# Shaping a nanobody against a phage tail protein

A phenylalanine projects from a helix of the target, a Lactobacillus phage tail protein, and several side chains of the starting nanobody gather around it. Every structure and binding outcome here is computed by a prediction model, not measured.

Target: MKQATLKASNVLNRDFTIKDTGANVKILATSLNKIFGATNKLSAEVDKGKDHTWVDYSLVIADQVYSGLVELLHLDKEDAKKLEENMSYSEVFDFYKKMVNDFLQMEVPEVNTLNLDSTENEGEKQDPKEQED

Starting nanobody: QVQLVESGGGLVQAGGSLRLSCAASGFTLSNNIAHWYRQAPGKEREWVAAILFGDGFTHYADSVKGRFTISRDNAKNTVYLQMNSLKPEDTAVYYCNVIHFFSSGRVRSYWGQGTQVTVSS

A model of the two together, with the target as the first chain:
Amino acid sequence: MKQATLKASNVLNRDFTIKDTGANVKILATSLNKIFGATNKLSAEVDKGKDHTWVDYSLVIADQVYSGLVELLHLDKEDAKKLEENMSYSEVFDFYKKMVNDFLQMEVPEVNTLNLDSTENEGEKQDPKEQED
Amino acid sequence: QVQLVESGGGLVQAGGSLRLSCAASGFTLSNNIAHWYRQAPGKEREWVAAILFGDGFTHYADSVKGRFTISRDNAKNTVYLQMNSLKPEDTAVYYCNVIHFFSSGRVRSYWGQGTQVTVSS
């Protein structure tokens, strides 16, 4: 049985070990699907001319990661707040990624800022007023 | 000038295969979200598949899971849809959509013109 551990004793007074049981795989897969739903919603808004940034994409991904972990770890409101506010985001995200990789054999979508296009033509932005016709 | 050009559509018999291509120019596909959509006559446009942020996350509509594969080739700046075990219900115009991320923080949506896929029984 595959498993992953979040070392959280200094923040949540315990560590969490999650096994790839059918129930946990279902929660994790549903969480991952919600990431797709959240990014698809942003993309639909961009397609309609709303002015979003790639930071917005990173934020909605992070929100779904935390929401999925709250469900997966069975956290109450107090511990969910501590997870978000007092745990290293990179450690929390790496834990989520490990489970997705090992339990589902999938990858987690994340914005990679290292290879973003340089914007030499900031005027290529679709200014909403330019589409008033 | 940003452009997306789909190709690879055509007429194929049920059970056959096609590979669609979506070639991008005017930007690099390395850090974006690519989608395939399709629209059959008289129906609403339907999402088919996505590949998020390079070769990372892929996701499929239930109707195509196990038969279609989205991928991309960085060297050719192209997104692909490999369509296997085709059914008459797959008949549609297939559209490539890219949500592109700029270093300025900007996000933009681009569409190709579409390519027709016809699956005969």
């Amino acid at each position: 049985m595959k498993q992953a551990t979040l070392k959280a004793s200094n923040v949540l007074n315990r560590d969490f070990t999650i096994k790839d049981t059918g129930a946990n795989v279902k929660i994790l897969a549903t969480s991952l699907n919600k990431i797709f739903g959240a990014t698809n919603k942003l993309s639909a808004e961009v397609d309609k001319g709303k002015d979003h940034t790639w930071v917005d994409y990173s934020l909605v991904i992070a929100d779904q990661v935390y929401s999925g972990l709250v469900e997966l770890l069975h956290l109450d409101k107090e511990d969910a707040k501590k997870l978000e506010e007092n745990m290293s985001y990179s450690e929390v995200f790496d834990f989520y990624k490990k489970m997705v990789n090992d339990f589902l054999q999938m990858e987690v979508p994340e914005v990679n800022t290292l290879n973003l296009d340089s914007t030499e033509n900031e005027g290529e932005k679709q200014d909403p007023k330019e589409q008033e016709d | 000038q940003v452009q997306l050009v789909e190709s690879g559509g055509g007429l194929v018999q049920a059970g056959g295969s096609l590979r669609l291509s979506c070639a991008a120019s005017g930007f690099t596909l390395s850090n974006n979200i690519a989608h395939w959509y399709r629209q059959a006559p008289g129906k609403e446009r339907e999402w088919v598949a996505a590949i998020l942020f390079g070769d990372g996350f892929t996701h499929y509509a239930d109707s195509v899971k196990g038969r279609f594969t989205i991928s991309r080739d960085n060297a050719k700046n192209t997104v692909y849809l490999q369509m296997n075990s085709l059914k008459p219900e797959d008949t549609a115009v297939y559209y490539c959509n890219v949500i592109h991320f700029f270093s300025s923080g900007r996000v933009r949506s681009y569409w190709g013109q579409g390519t027709q896929v016809t699956v005969s029984s």

Numbering is sequential along each chain, with no antibody scheme. Residues belong to the binder unless marked as the target's.

## Design 1

Do Leu52Phe, Gly54Tyr, Gly56Asp and Ser103Pro do anything to binding at all?

Prediction: Yes, they strengthen it. In a shifted pose, CDR2's Phe52 keeps leucine's contacts with target Phe36 and Pro109 and adds target Thr39 and Val111. Tyr54 reaches target Glu110 and hydrogen-bonds to target Asn112, where glycine made no lasting contact. Asp56 has no steady partner, and CDR3's Pro103 gives up serine's hydrogen bonds to target Asp117. The rings may fill space better, but their contribution is not isolated. All four carry forward.

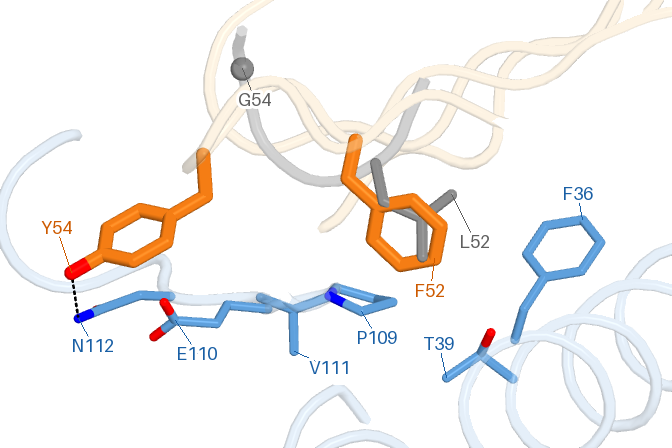
Leu52Phe and Gly54Tyr near target Phe36, Pro109 and Asn112, with old side chains gray, new ones orange and target residues blue. The close-ups each come from a single predicted structure, whose polar contacts are dashed; only those that persist from model to model count as bonds in the text.

## Design 2

Which direction does binding move with Phe52Gly, Tyr54Ser, Ser104Thr and Gly105Glu?

Prediction: Sharply downward. No reliable pose emerges. Removing both CDR2 rings could be responsible, as could crowding where Gly105 bonded to the backbone of target Trp54.

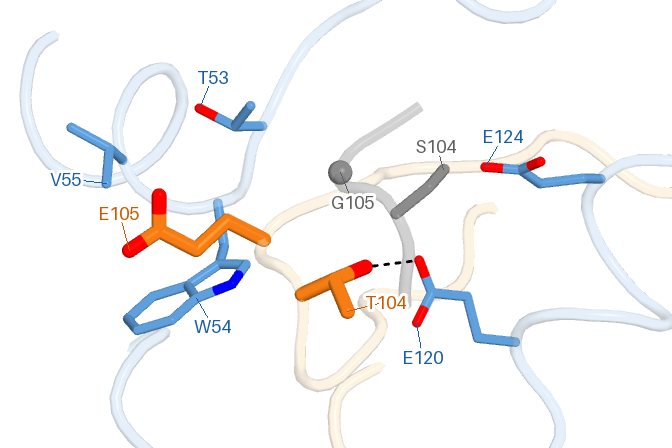
Gly105Glu and Ser104Thr near target Trp54 and Glu124.

## Design 3

Will the target be bound less tightly after Pro103Tyr?

Prediction: Yes, less tightly. Proline only grazed target Asp117, whereas tyrosine restores a backbone hydrogen bond there and lies against target Leu116 and Ser118. However, Val107 loses its backbone bond to target His52. Proline's rigidity may matter more than the added contacts.

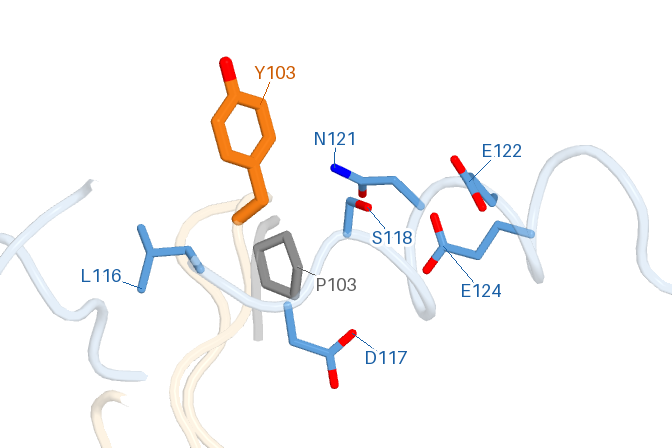
Pro103Tyr near target Leu116, Asp117 and Ser118.

## Design 4

Does Pro103Arg affect binding at all?

Prediction: Yes, it weakens it. The pose shifts, arginine makes the same contacts as tyrosine, and the bond to target His52 disappears again. Such different replacements behaving alike suggests that proline shapes CDR3 usefully.

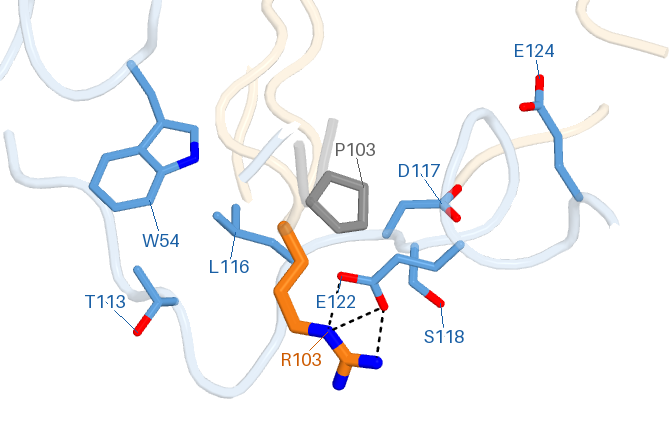
Pro103Arg near target Leu116, Asp117 and Ser118.

## Design 5

Which way does binding move with Phe101Leu and Pro103Ser?

Prediction: Far downward. The binder cannot be placed with confidence. In CDR3, Phe101 lay against target Trp54, Tyr57 and Val111; leucine may fit that aromatic patch poorly, though proline is lost too.

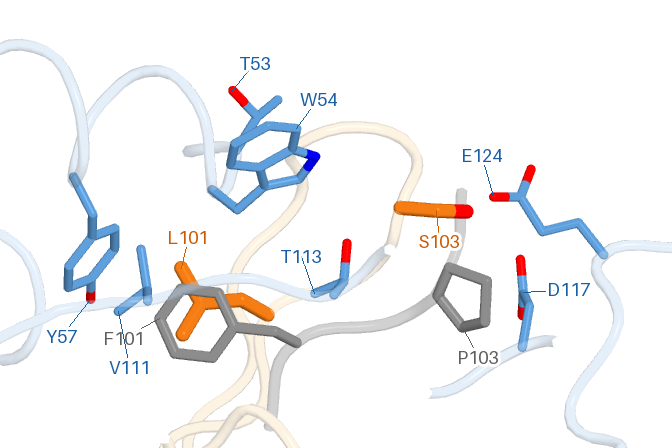
Phe101Leu and Pro103Ser, laid onto the earlier pose, near target Trp54, Tyr57 and Asp117.

## Design 6

Will the target be held less tightly after Asp55Phe and Pro103Ser?

Prediction: Yes, much less tightly. CDR2's Asp55 hydrogen-bonded to the backbone of target Glu110. Phenylalanine cannot, and meets target Ile61 and Phe93 in a shifted pose. Ser103 regains a backbone bond to target Asp117, but Phe52 leaves target Pro109. Either mutation could contribute.

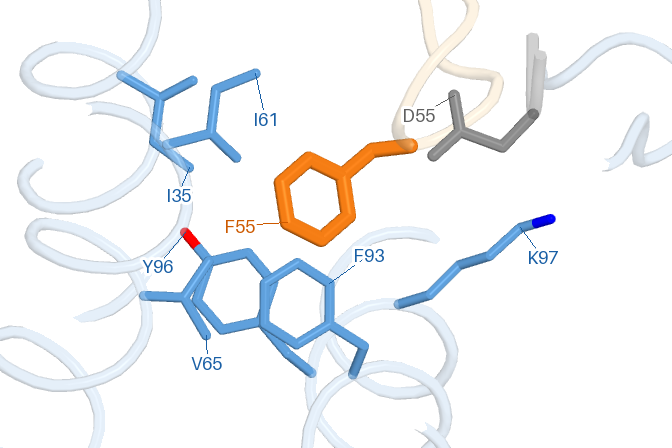
Asp55Phe near target Ile61 and Phe93, with the old binder laid onto the new pose.

## Design 7

Do Ser30Gly and Asn32Asp do anything to binding?

Prediction: Yes, they strengthen it. These CDR1 positions hardly engage the target before or after, so the effect is probably indirect. Asn31 gains a hydrogen bond to the backbone of target Leu114, and Phe102 meets target Glu120. Both mutations join the best design so far.

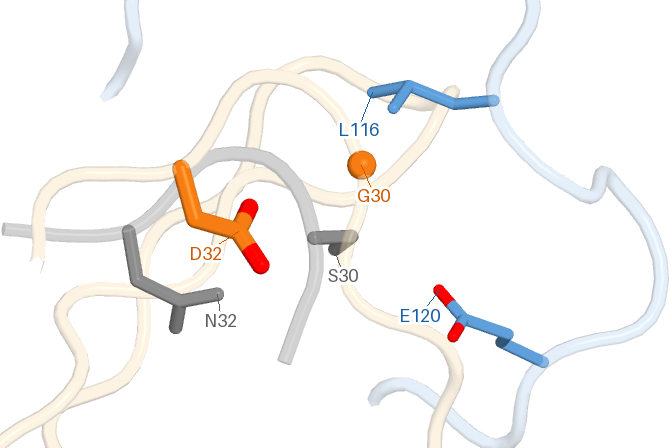
Ser30Gly and Asn32Asp near target Leu116 and Glu120.

## Design 8

Which direction does binding take with Phe27Gln and Ala50Gly?

Prediction: Steeply downward. Position 27 in CDR1 trades a glancing contact with target Glu120 for target Lys125. In CDR2, glycine removes the methyl group that touched target Phe36, possibly leaving a gap, though neither mutation is tested alone.

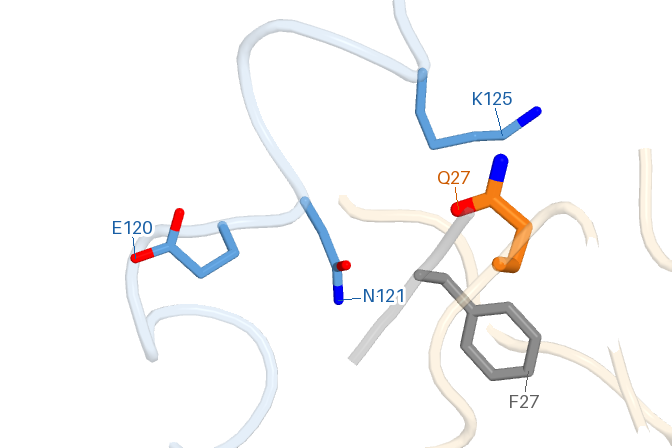
Phe27Gln near target Glu120 and Lys125.

## Design 9

Will the target be bound less tightly after Asp55Tyr and Arg106Leu?

Prediction: Yes, far less tightly. Tyr55 abandons target Glu110 for target Trp54, Ile61 and Phe93, while CDR3's Leu106 settles against target Glu122, which arginine only brushed. The pose shifts and Phe52 loses target Pro109 and Val111, suggesting that the new hydrophobic contacts displace better ones.

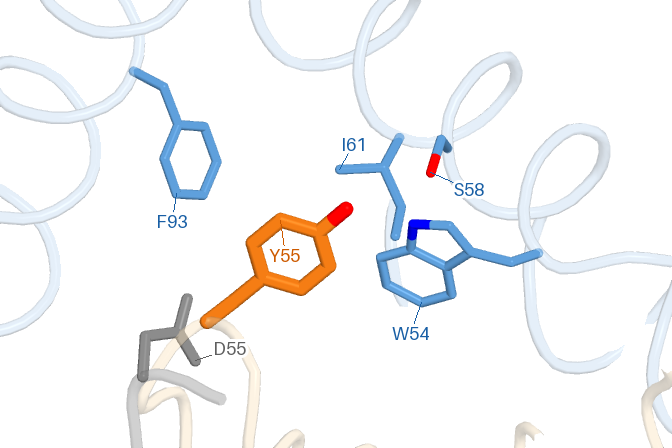
Asp55Tyr near target Trp54, Ile61 and Phe93, with the old binder laid onto the new pose.

## Design 10

Do Tyr54Gly and Pro103Arg change binding at all?

Prediction: Yes, they weaken it greatly. Glycine forfeits tyrosine's packing and its hydrogen bond to target Asn112, and the pose moves. Arg103 bonds to the backbone of target Asp117 but was already unfavorable alone, so the missing ring's share is uncertain.

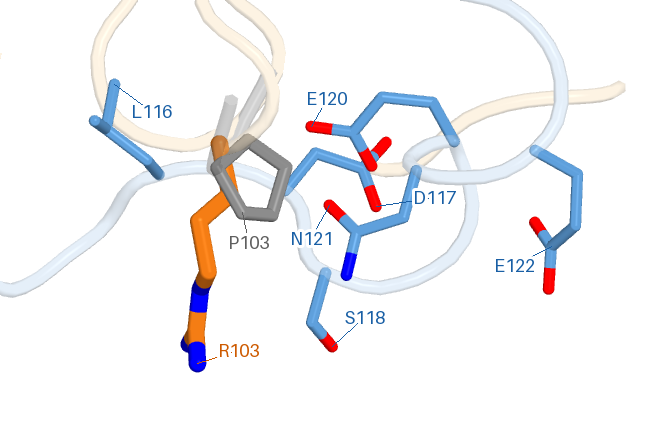
Pro103Arg near target Asp117 and Ser118.

## Design 11

Where does binding go with Thr28Val, Tyr54Trp, Arg106Gly and Tyr110Thr?

Prediction: Far downward. Previously, Tyr54 hydrogen-bonded to target Asn112, and Tyr110 to the backbone of target Glu124. Those bonds may be disrupted, but without a trustworthy pose the cause stays open.

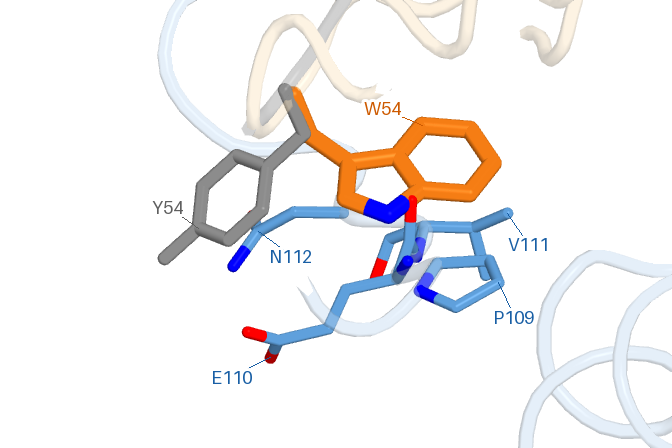
Tyr54Trp, laid onto the earlier pose, near target Glu110 and Asn112.

## Design 12

Will the target be held less tightly after Asp55Ser?

Prediction: No, more tightly. Serine keeps the hydrogen bond to the backbone of target Glu110 and adds one to that of target Val108. Being neutral, it probably also relieves aspartate's repulsion from target Glu110. This becomes the best design so far.

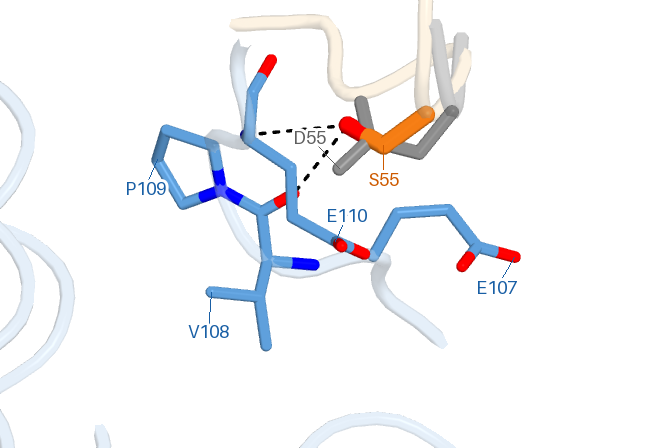
Asp55Ser near target Val108 and Glu110.

## Design 13

Does Asn31Glu do anything to binding at all?

Prediction: Not really, it's neutral. Asparagine's hydrogen bonds to the backbone of target Asn112 and Leu114 give way to packing against target Asn112 in a shifted pose. Those bonds seem replaceable, but Asn31 stays.

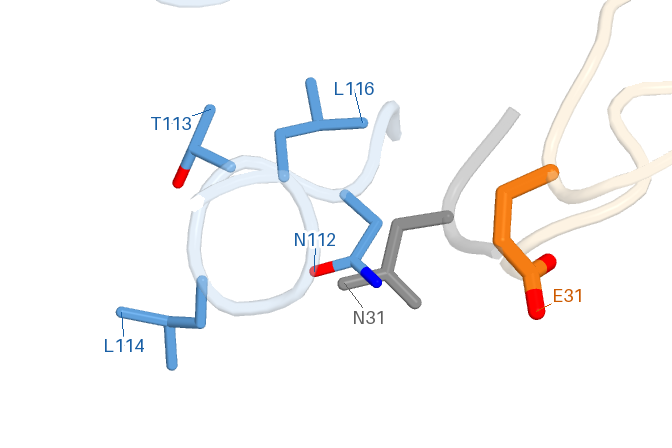
Asn31Glu near target Asn112 and Leu114.

## Design 14

Which direction does binding move with Tyr54Phe?

Prediction: Nowhere; it stays about flat. Phenylalanine loses the hydrogen bond to target Asn112 yet still covers target Glu110, Val111 and Asn112. The ring apparently matters more than the hydroxyl. Tyr54 is retained.

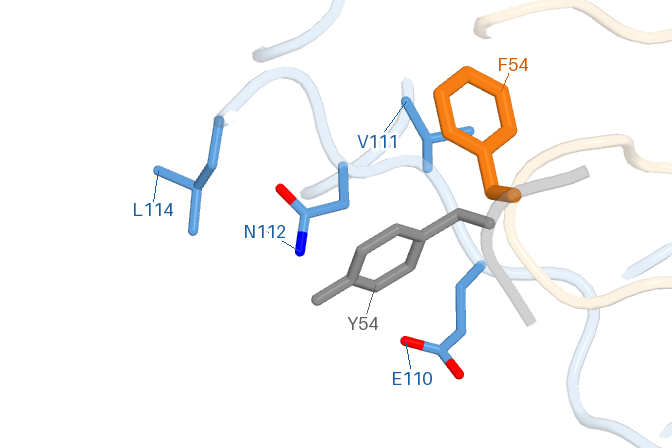
Tyr54Phe near target Glu110, Val111 and Asn112.

## Design 15

Will the target be bound less tightly after Gly30Ile, Asn31Ser, Ile99Asn and Arg106Ser?

Prediction: No, about equally tightly. Arg106's salt bridge to target Asp51 and Asn31's bond to target Leu114 disappear. Meanwhile, Ile30 rests against target Asn115 and Leu116, and Asn99 replaces packing against target Ser43 with a hydrogen bond. Gains and losses may cancel, and none of these mutations is kept.

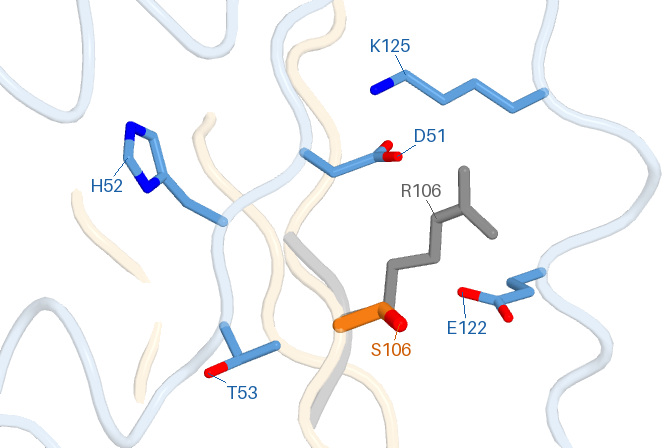
Arg106Ser near target Asp51 and Glu122.

## Design 16

Do Ser55Phe, Asp56Gly, Pro103Ser and Arg108Lys affect binding?

Prediction: Yes, they weaken it severely. Phe55 exchanges serine's hydrogen bonds for a patch including target Ile35, Ile61 and Phe93, while the other new residues only skim the target. The pose shifts, and framework Trp47 loses target Phe36. This echoes earlier rings at 55, though none was tested alone.

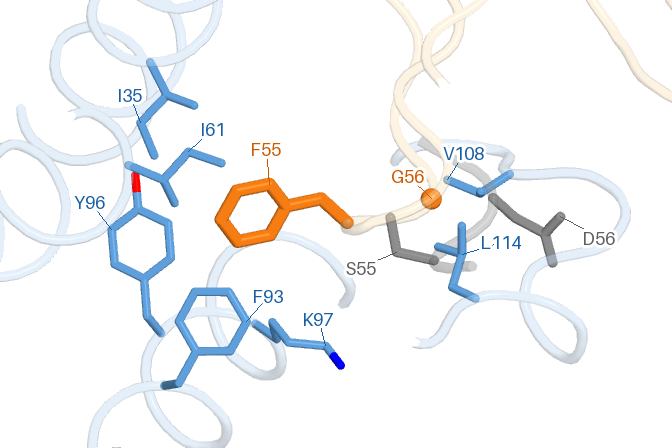
Ser55Phe and Asp56Gly near target Ile61, Phe93 and Val108.

## Design 17

Which way does binding move with Ser55Ala?

Prediction: Sharply downward. Without the hydroxyl, the bonds to target Val108 and Glu110 vanish, and alanine meets target Lys97 in a shifted pose. Since alanine is small, lost hydrogen bonding explains the pattern at 55 better than bulk alone.

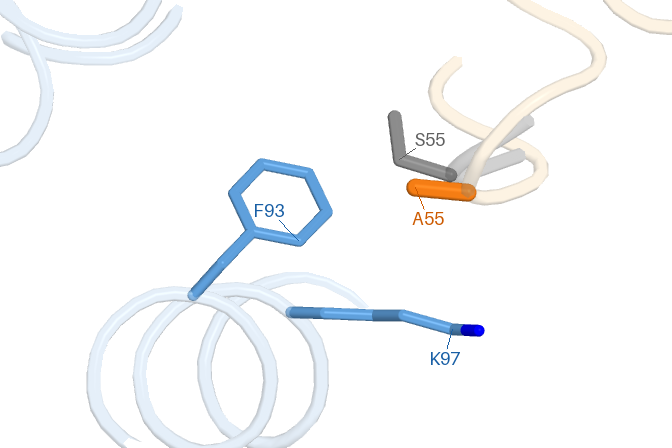
Ser55Ala near target Phe93 and Lys97, with the old binder laid onto the new pose.

## What this target wants

Design 12 is the overall best, predicted to bind far better than the start. It carries Ser30Gly, Asn32Asp, Leu52Phe, Gly54Tyr, Asp55Ser, Gly56Asp and Ser103Pro.

Final nanobody: QVQLVESGGGLVQAGGSLRLSCAASGFTLGNDIAHWYRQAPGKEREWVAAIFFYSDFTHYADSVKGRFTISRDNAKNTVYLQMNSLKPEDTAVYYCNVIHFFPSGRVRSYWGQGTQVTVSS

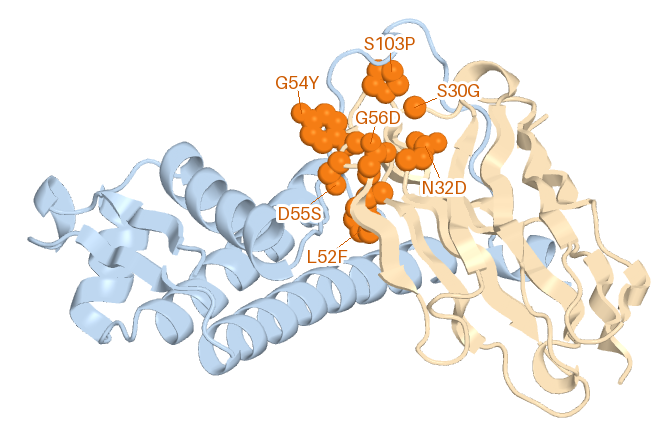
The final complex, with the target pale blue, the binder pale orange and side chains that differ from the start as orange spheres.

The predictions favor a hydrophobic cluster of Trp47, Ala50, Phe52 and Phe57 around target Phe36, with Phe101 against target Trp54 and Tyr57, although these positions were never varied singly. Single mutations support a small, neutral hydrogen-bond donor at 55, proline over tyrosine or arginine at 103, and either tyrosine or phenylalanine at 54. Gly30 and Asp32 are favored as a pair, while position 31 tolerates other polar residues.

The predictions argue against alanine or aromatic rings at 55 and, less certainly, against shrinking 50, 52, 54 or 101. Extra contacts are not expected to help when they cost CDR2 its hold on the target loop from Val108 to Asn112.